Substitutions in a minibinder against a Kribbella anti-sigma factor antagonist

The surface covered by the binder was a largely nonpolar patch of short helices and loops, with an acidic edge, on an anti-sigma factor antagonist from Kribbella.

The target sequence was: MTEYAVADAGTTNGVHAVRLCGEVDLTNATDVREAISRIASPDAAVIVIDLTETAYLDSSGIAMLFHLAERLTQRRQTLRIVVPPNSPLRAALDLTTLPQTIPIQPTLE

The 77-residue starting minibinder was: SAKEEIEKAFREFAKELDGEIKSEESLEEALFEFIDEFMRELRENPENREEVAKAFEKEAEKLAEKIKKFREKRRKQ

The predicted pose of the binder on its target:
Amino acid sequence: MTEYAVADAGTTNGVHAVRLCGEVDLTNATDVREAISRIASPDAAVIVIDLTETAYLDSSGIAMLFHLAERLTQRRQTLRIVVPPNSPLRAALDLTTLPQTIPIQPTLE
Amino acid sequence: SAKEEIEKAFREFAKELDGEIKSEESLEEALFEFIDEFMRELRENPENREEVAKAFEKEAEKLAEKIKKFREKRRKQ
Repeated sequence: MTEYAVADAGTTNGVHAVRLCGEVDLTNATDVREAISRIASPDAAVIVIDLTETAYLDSSGIAMLFHLAERLTQRRQTLRIVVPPNSPLRAALDLTTLPQTIPIQPTLE
Repeated sequence: SAKEEIEKAFREFAKELDGEIKSEESLEEALFEFIDEFMRELRENPENREEVAKAFEKEAEKLAEKIKKFREKRRKQ
């Protein structure tokens, strides 16, 4: 299984940030989704997944983000992601429809 | 070079978009396959990561315009 780490990056004003480090592919996408779900506060209005330290995210990882967004919407929560502008992930995500559904921001702010 | 391989891959995708890709579903499938190839190249060539990423970003802007036109054409039909 491909290595990853998820960490609580804090909660401010109803926004709960979770940092995803390492790589997401077919071998670990389900585990990553479940790990984020265990950390993410059900009381936060917005969950932010920080991909700043994510080194690899393929179609399995993108599908995982879509599934997570759908689950959060069902719970009346919103998913956002952090992707730095110089990250190769940003250019790849911009080719998909993902930004139309999951807002992307350059930093946690 | 890694830069030239990226540029070649984008030219080949643009040709598919102009001819063989006929639906939004086919476009999405092709894009995910293209992204998987790109991410694999980054993983396998960590010493060239920045060069590969910059080349991809530059070419992706051009491709995004073509995709936008593809989607607009389909909405009018």

The structures and the changes in binding all came from computer prediction, and nothing was measured at the bench.

At the start, the binder's second helix laid L31, F32, I35, F38, M39 and L42 across the patch, while its third helix met target P88, A91, A92 and L95. Binder R43 formed salt bridges with target E23 and D25, and binder D36 hydrogen-bonded to target S59. Each mutant was built on the best design so far, the reference, and compared with it.

Under I35V/L42V, predicted binding to the target was impaired. Both substitutions shortened nonpolar side chains on the second helix. V35 still touched target A92 but no longer reached I62, while V42 stayed on target P88. Looser packing may have been the cost, though either change could have been responsible.

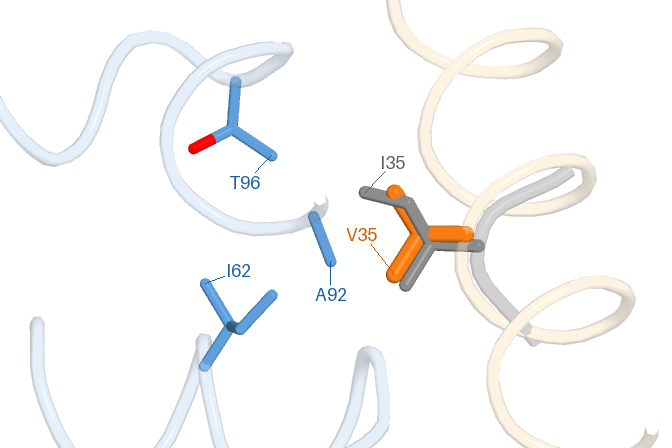
I35V is shown with target I62, A92 and T96, with the old side chain gray, the new one orange and the target's residues blue. Dashes in these pictures mark polar contacts in a single prediction; some don't hold up in repeat predictions, and the text doesn't count them.

L31F/F32L was predicted to weaken binding a great deal. Binder L31 had rested on target L95, which the bulkier phenylalanine only grazed. Next door, leucine kept the contact with target S59 but lost I62. Moving the aromatic ring one position along thus seemed to spoil the fit at both places.

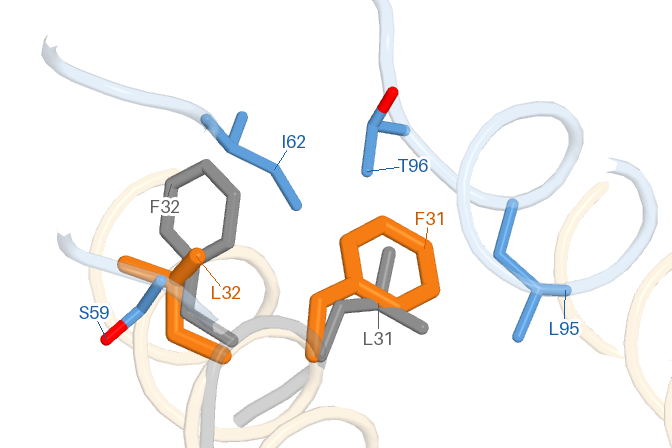
F32L and L31F are shown with target S59, I62, L95 and T96.

F32L/A53M was expected to be a poorer binder than the reference. This time L32 held both target S59 and I62, and M53, on the third helix, touched target P88 as the alanine had. Binder R49 lost its hydrogen bond to the backbone of target A55, but the contacts offered no clear explanation.

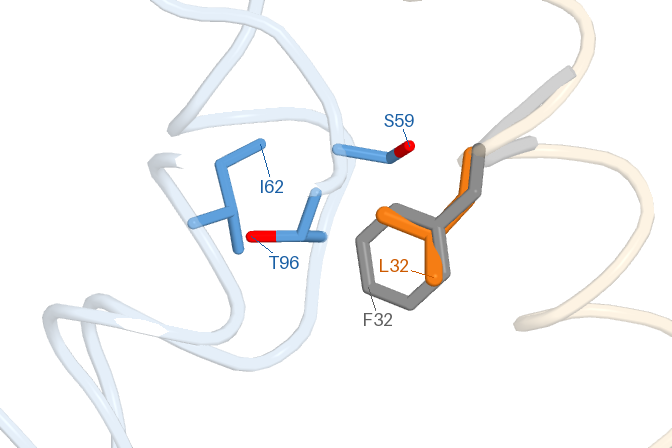
F32L is shown with target S59, I62 and T96.

The F32E/L42V mutant's modelled engagement with the target faded. Glutamate brought a charge to where the ring had covered target I62, and it kept only S59. V42 remained on target P88, but binder L31, I35 and M39 lost their contacts with target L95, A92 and L89, respectively, suggesting that the whole helix sat less snugly.

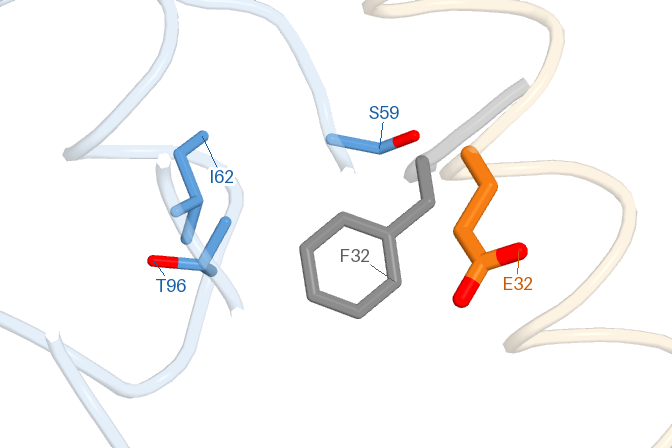
F32E is shown with target S59, I62 and T96.

For A60I/R71H, the affinity prediction was a steep decline from the reference. I60 touched target L95, as the alanine had, but nearby binder L63 no longer did. The branched side chain may have crowded this part of the third helix. H71 also gave up the arginine's faint contact with target T97 and Q100, so the cause remained uncertain.

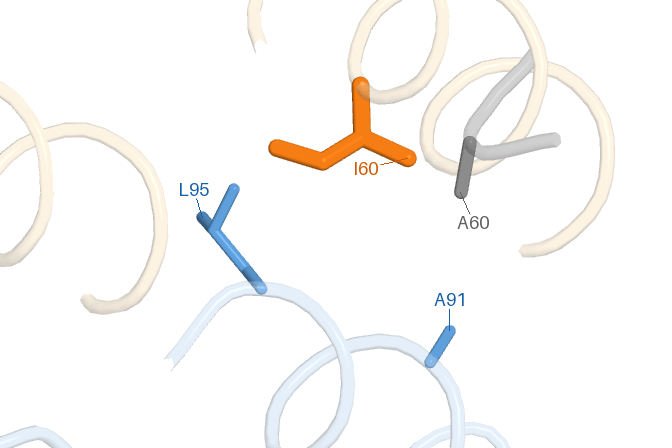
A60I is shown with target A91 and L95.

With F38L/R49L, modelled binding was preserved. Binder F38 had lain against target P88, and R49 had hydrogen-bonded to the backbone of target A55; neither leucine made a lasting contact. Binder F56 shifted from target L95 toward P88, perhaps compensating. The lost contacts appeared dispensable here, but with no gain, the starting design remained the reference.

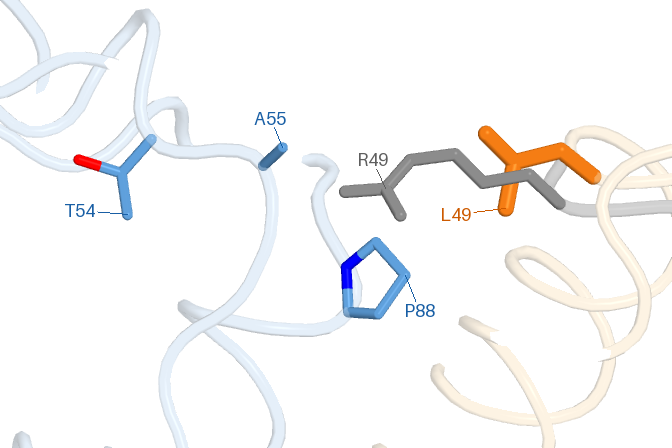
R49L is shown with target T54, A55 and P88.

L31K/F34V was predicted to improve binding. Lysine kept the packing against target L95 and added a hydrogen bond to its backbone, a plausible benefit of a long nonpolar stem ending in a polar tip. V34 only brushed L95, where F34 had made no consistent contact. Binder I35 also reached that leucine, as binder A60 and L63 lost their hold on it. Both substitutions were carried forward, their separate contributions unknown.

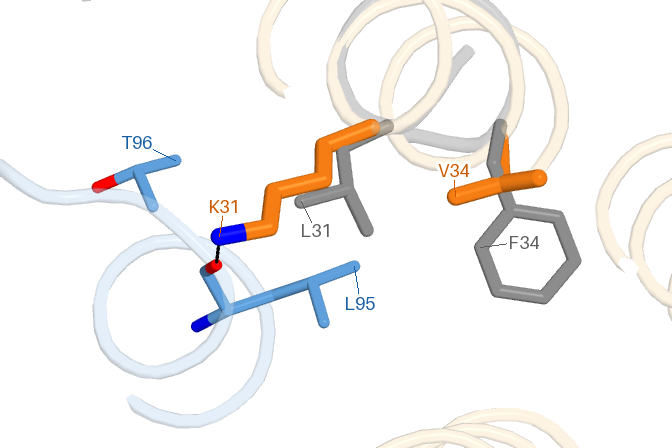
L31K and F34V are shown with target L95 and T96.

I35L/M39L was expected to be a far poorer binder than the new reference. There, I35 had covered target A92 and L95, while M39 had stretched across target Y56, L57, D58 and L89. The mutant could not be placed on the target with confidence, so its contacts were unknown. Since both replacements were still nonpolar, shape may have mattered in the middle of the second helix.

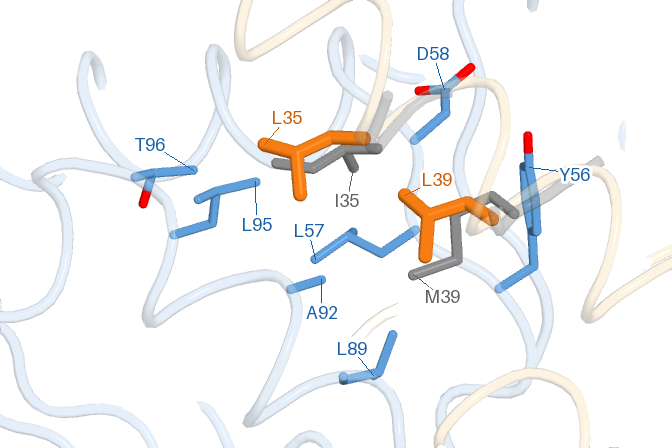
M39L and I35L are shown with target Y56, L57, D58, L89, A92, L95 and T96.

For F38Y/F56W, computed engagement with the target weakened. Y38 kept the packing on target P88 and A92 and added a hydrogen bond to the P88 backbone. W56 covered target A91, A92 and L95, just as phenylalanine had. However, binder A53 came away from target P88 and binder E57 from target A91, so the larger ring may have propped up the third helix.

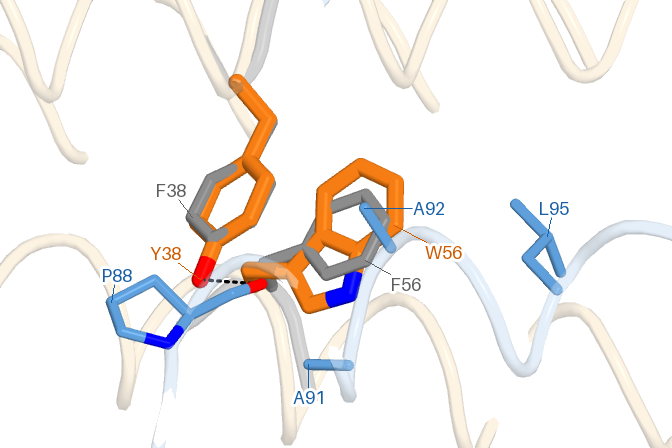
F56W and F38Y are shown with target P88, A91, A92 and L95.

The affinity expected for I35V/A53L was an improvement over the reference. V35 kept target A92 and let go of L95, while L53 put a larger nonpolar side chain against target P88. Elsewhere, binder E28 began to pack on target T96 and hydrogen-bond to T97, and binder R49 released target A55. The binder may have settled into a slightly different seat. I35V had been part of an earlier loss, so its partner or background evidently mattered. This mutant became the reference, keeping K31 and V34.

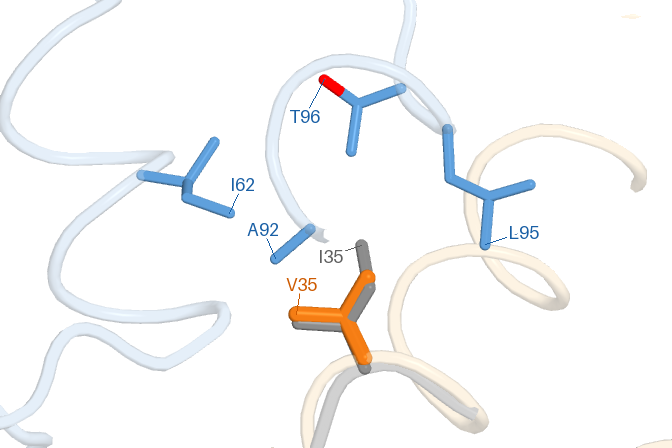
I35V is shown with target I62, A92, L95 and T96.

Under F38Y/A64R, predicted binding held steady. The tyrosine hydroxyl again bonded to the backbone of target P88, while binder L53 lost contact with that proline, possibly an even trade. On the third helix, R64 reached farther than alanine but only skimmed target D94 and L95. This result also cast suspicion on the tryptophan in the earlier F38Y/F56W mutant, although the background had changed.

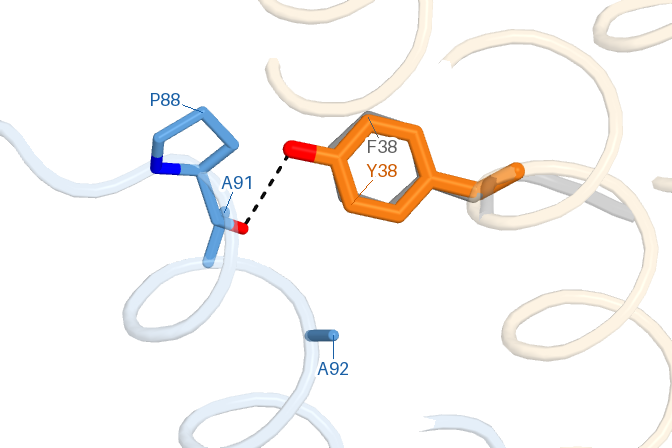
F38Y is shown with target P88, A91 and A92.

F32L/A64R made no difference to computed binding. Leucine retained target S59 and I62 but lost T96, which F32 touched in this reference. R64 again came near target D94 without a firm salt bridge. A smaller nonpolar residue at binder position 32 seemed tolerable in this setting.

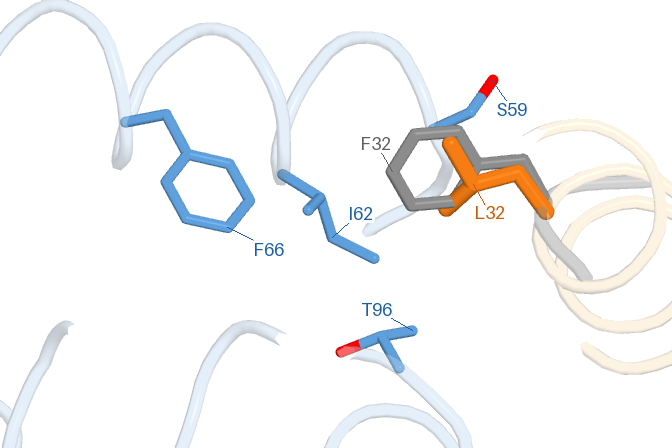
F32L is shown with target S59, I62, F66 and T96.

E28Q/M39L was predicted to be a far poorer binder than the reference. The neutral glutamine lost the glutamate's hydrogen bonds to target T97 and barely reached T96 or T97. L39 stayed on target Y56 but exchanged L57 and L89 for D58 and A92, as though a branched side chain could not follow methionine's path. Binder K31 also stopped packing on target L95. Either substitution could have driven the drop.

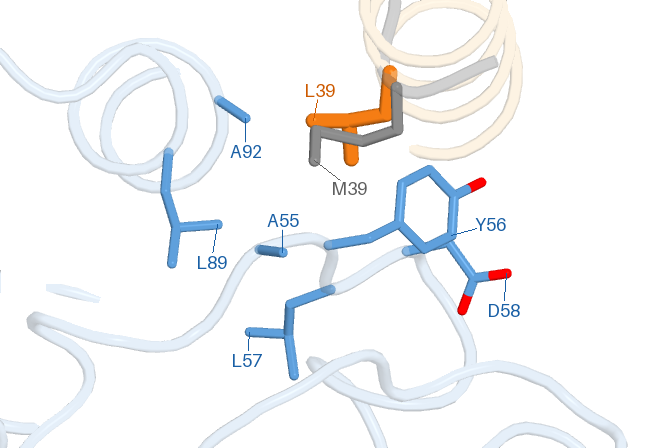
M39L is shown with target A55, Y56, L57, D58, L89 and A92.

The F32L/F38Y mutant's modelled engagement remained steady. L32 now touched only target S59, having lost I62 and T96. Y38 made its usual hydrogen bond to the target P88 backbone, and binder L53 again left that residue. Both positions appeared to have some latitude, though the reference stayed as it was.

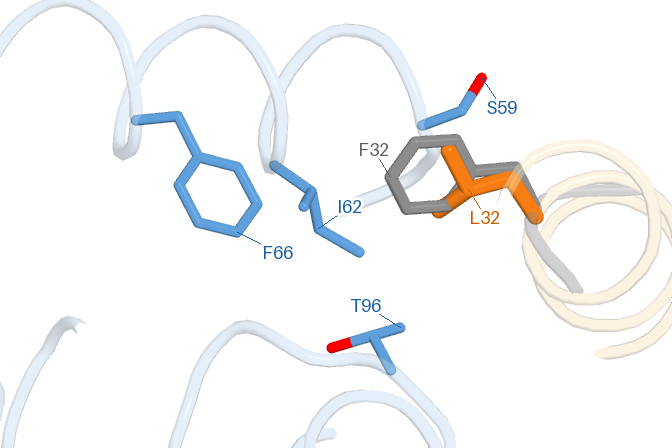
F32L is shown with target S59, I62, F66 and T96.

For E28L/V35G, predicted affinity fell far below the reference. Leucine had no polar group to offer target T97 and lost steady contact altogether. Glycine removed the side chain that had covered target A92, and it also tends to destabilize helices. The binder adopted a different pose, with the G35 backbone hydrogen-bonded to target S59, suggesting that the original seat had lost its support.

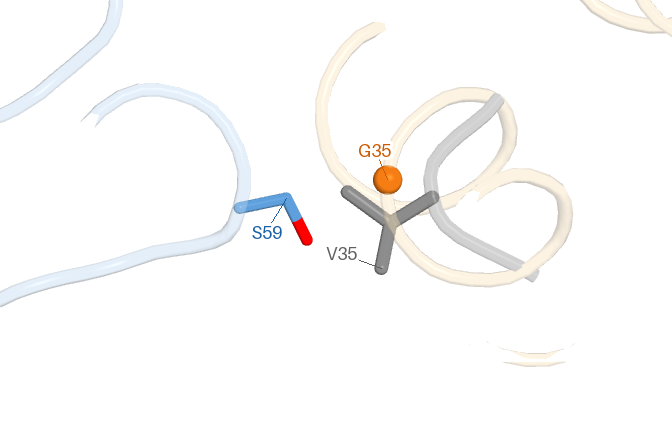
V35G is shown with target S59, with the old binder laid onto the new pose.

With E28T/E57D, modelled binding was impaired. Threonine, though polar, was apparently too short to replace the glutamate's contacts with target T96 and T97, and binder K31 lost its hydrogen bond to target L95. On the third helix, D57 only grazed target A91, as E57 had, making position 28 the likelier cause.

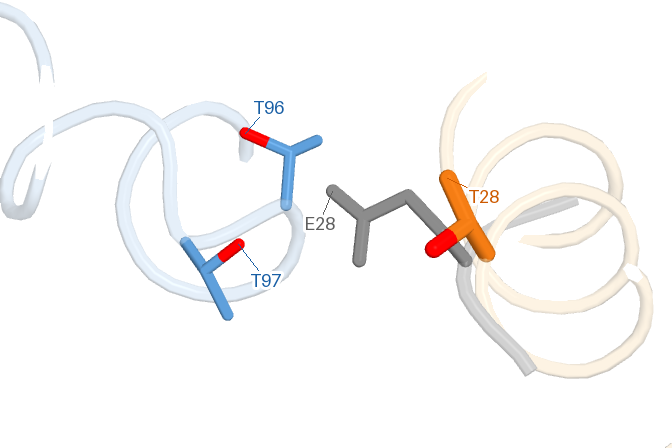
E28T is shown with target T96 and T97.

M39I/L63K was expected to impair binding severely. Binder M39 had packed against target Y56, L57 and L89, whereas binder L63 had hardly touched target L95. No reliable bound arrangement emerged for the mutant. A poor fit of the branched isoleucine would agree with the leucine results at position 39, although the new lysine might also have disturbed the binder's own packing.

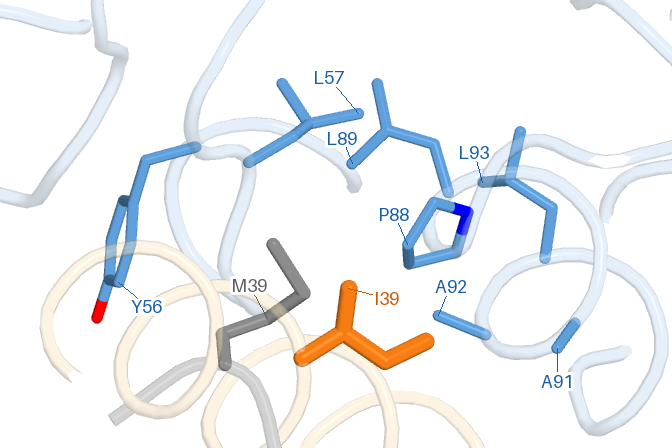
M39I is shown with target Y56, L57, P88, L89 and A92, with the mutant laid onto the earlier design's pose.

The best design overall was therefore L31K/F34V/I35V/A53L. It had a confidently modelled interface and was predicted to bind far better than the starting design.

Its sequence was: SAKEEIEKAFREFAKELDGEIKSEESLEEAKFEVVDEFMRELRENPENREEVLKAFEKEAEKLAEKIKKFREKRRKQ

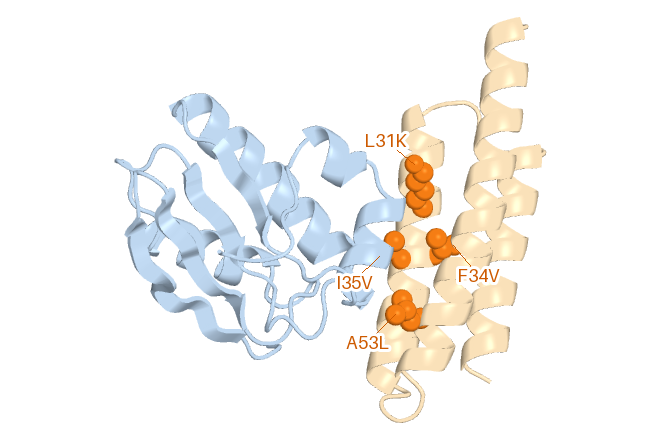
The whole final complex is shown with the target pale blue, the binder pale orange and the side chains that differ from the start as orange spheres.

What the predictions favored was a closely fitted nonpolar center with polar anchors at its ends. In the center, the binder's flexible, unbranched M39 met target Y56, L57 and L89, V35 covered target A92, L42 and L53 flanked target P88, and F56 lay over target A91, A92 and L95. At one end, binder E28 bonded to target T97 and binder K31 to the backbone of target L95. Toward the other, binder D36 bonded to target S59 and binder R43 paired with target E23 and D25, though neither was ever varied. Binder position 32 accepted phenylalanine or, in the final background, leucine, and position 38 accepted phenylalanine or tyrosine.

The predictions argued against branched replacements for binder M39, against giving up E28, and against glycine at 35, glutamate at 32, valine at 42, or extra bulk at 56 and 60. Because every substitution came with a partner, these were inferences, best supported at positions 39 and 28, where every replacement accompanied a predicted loss.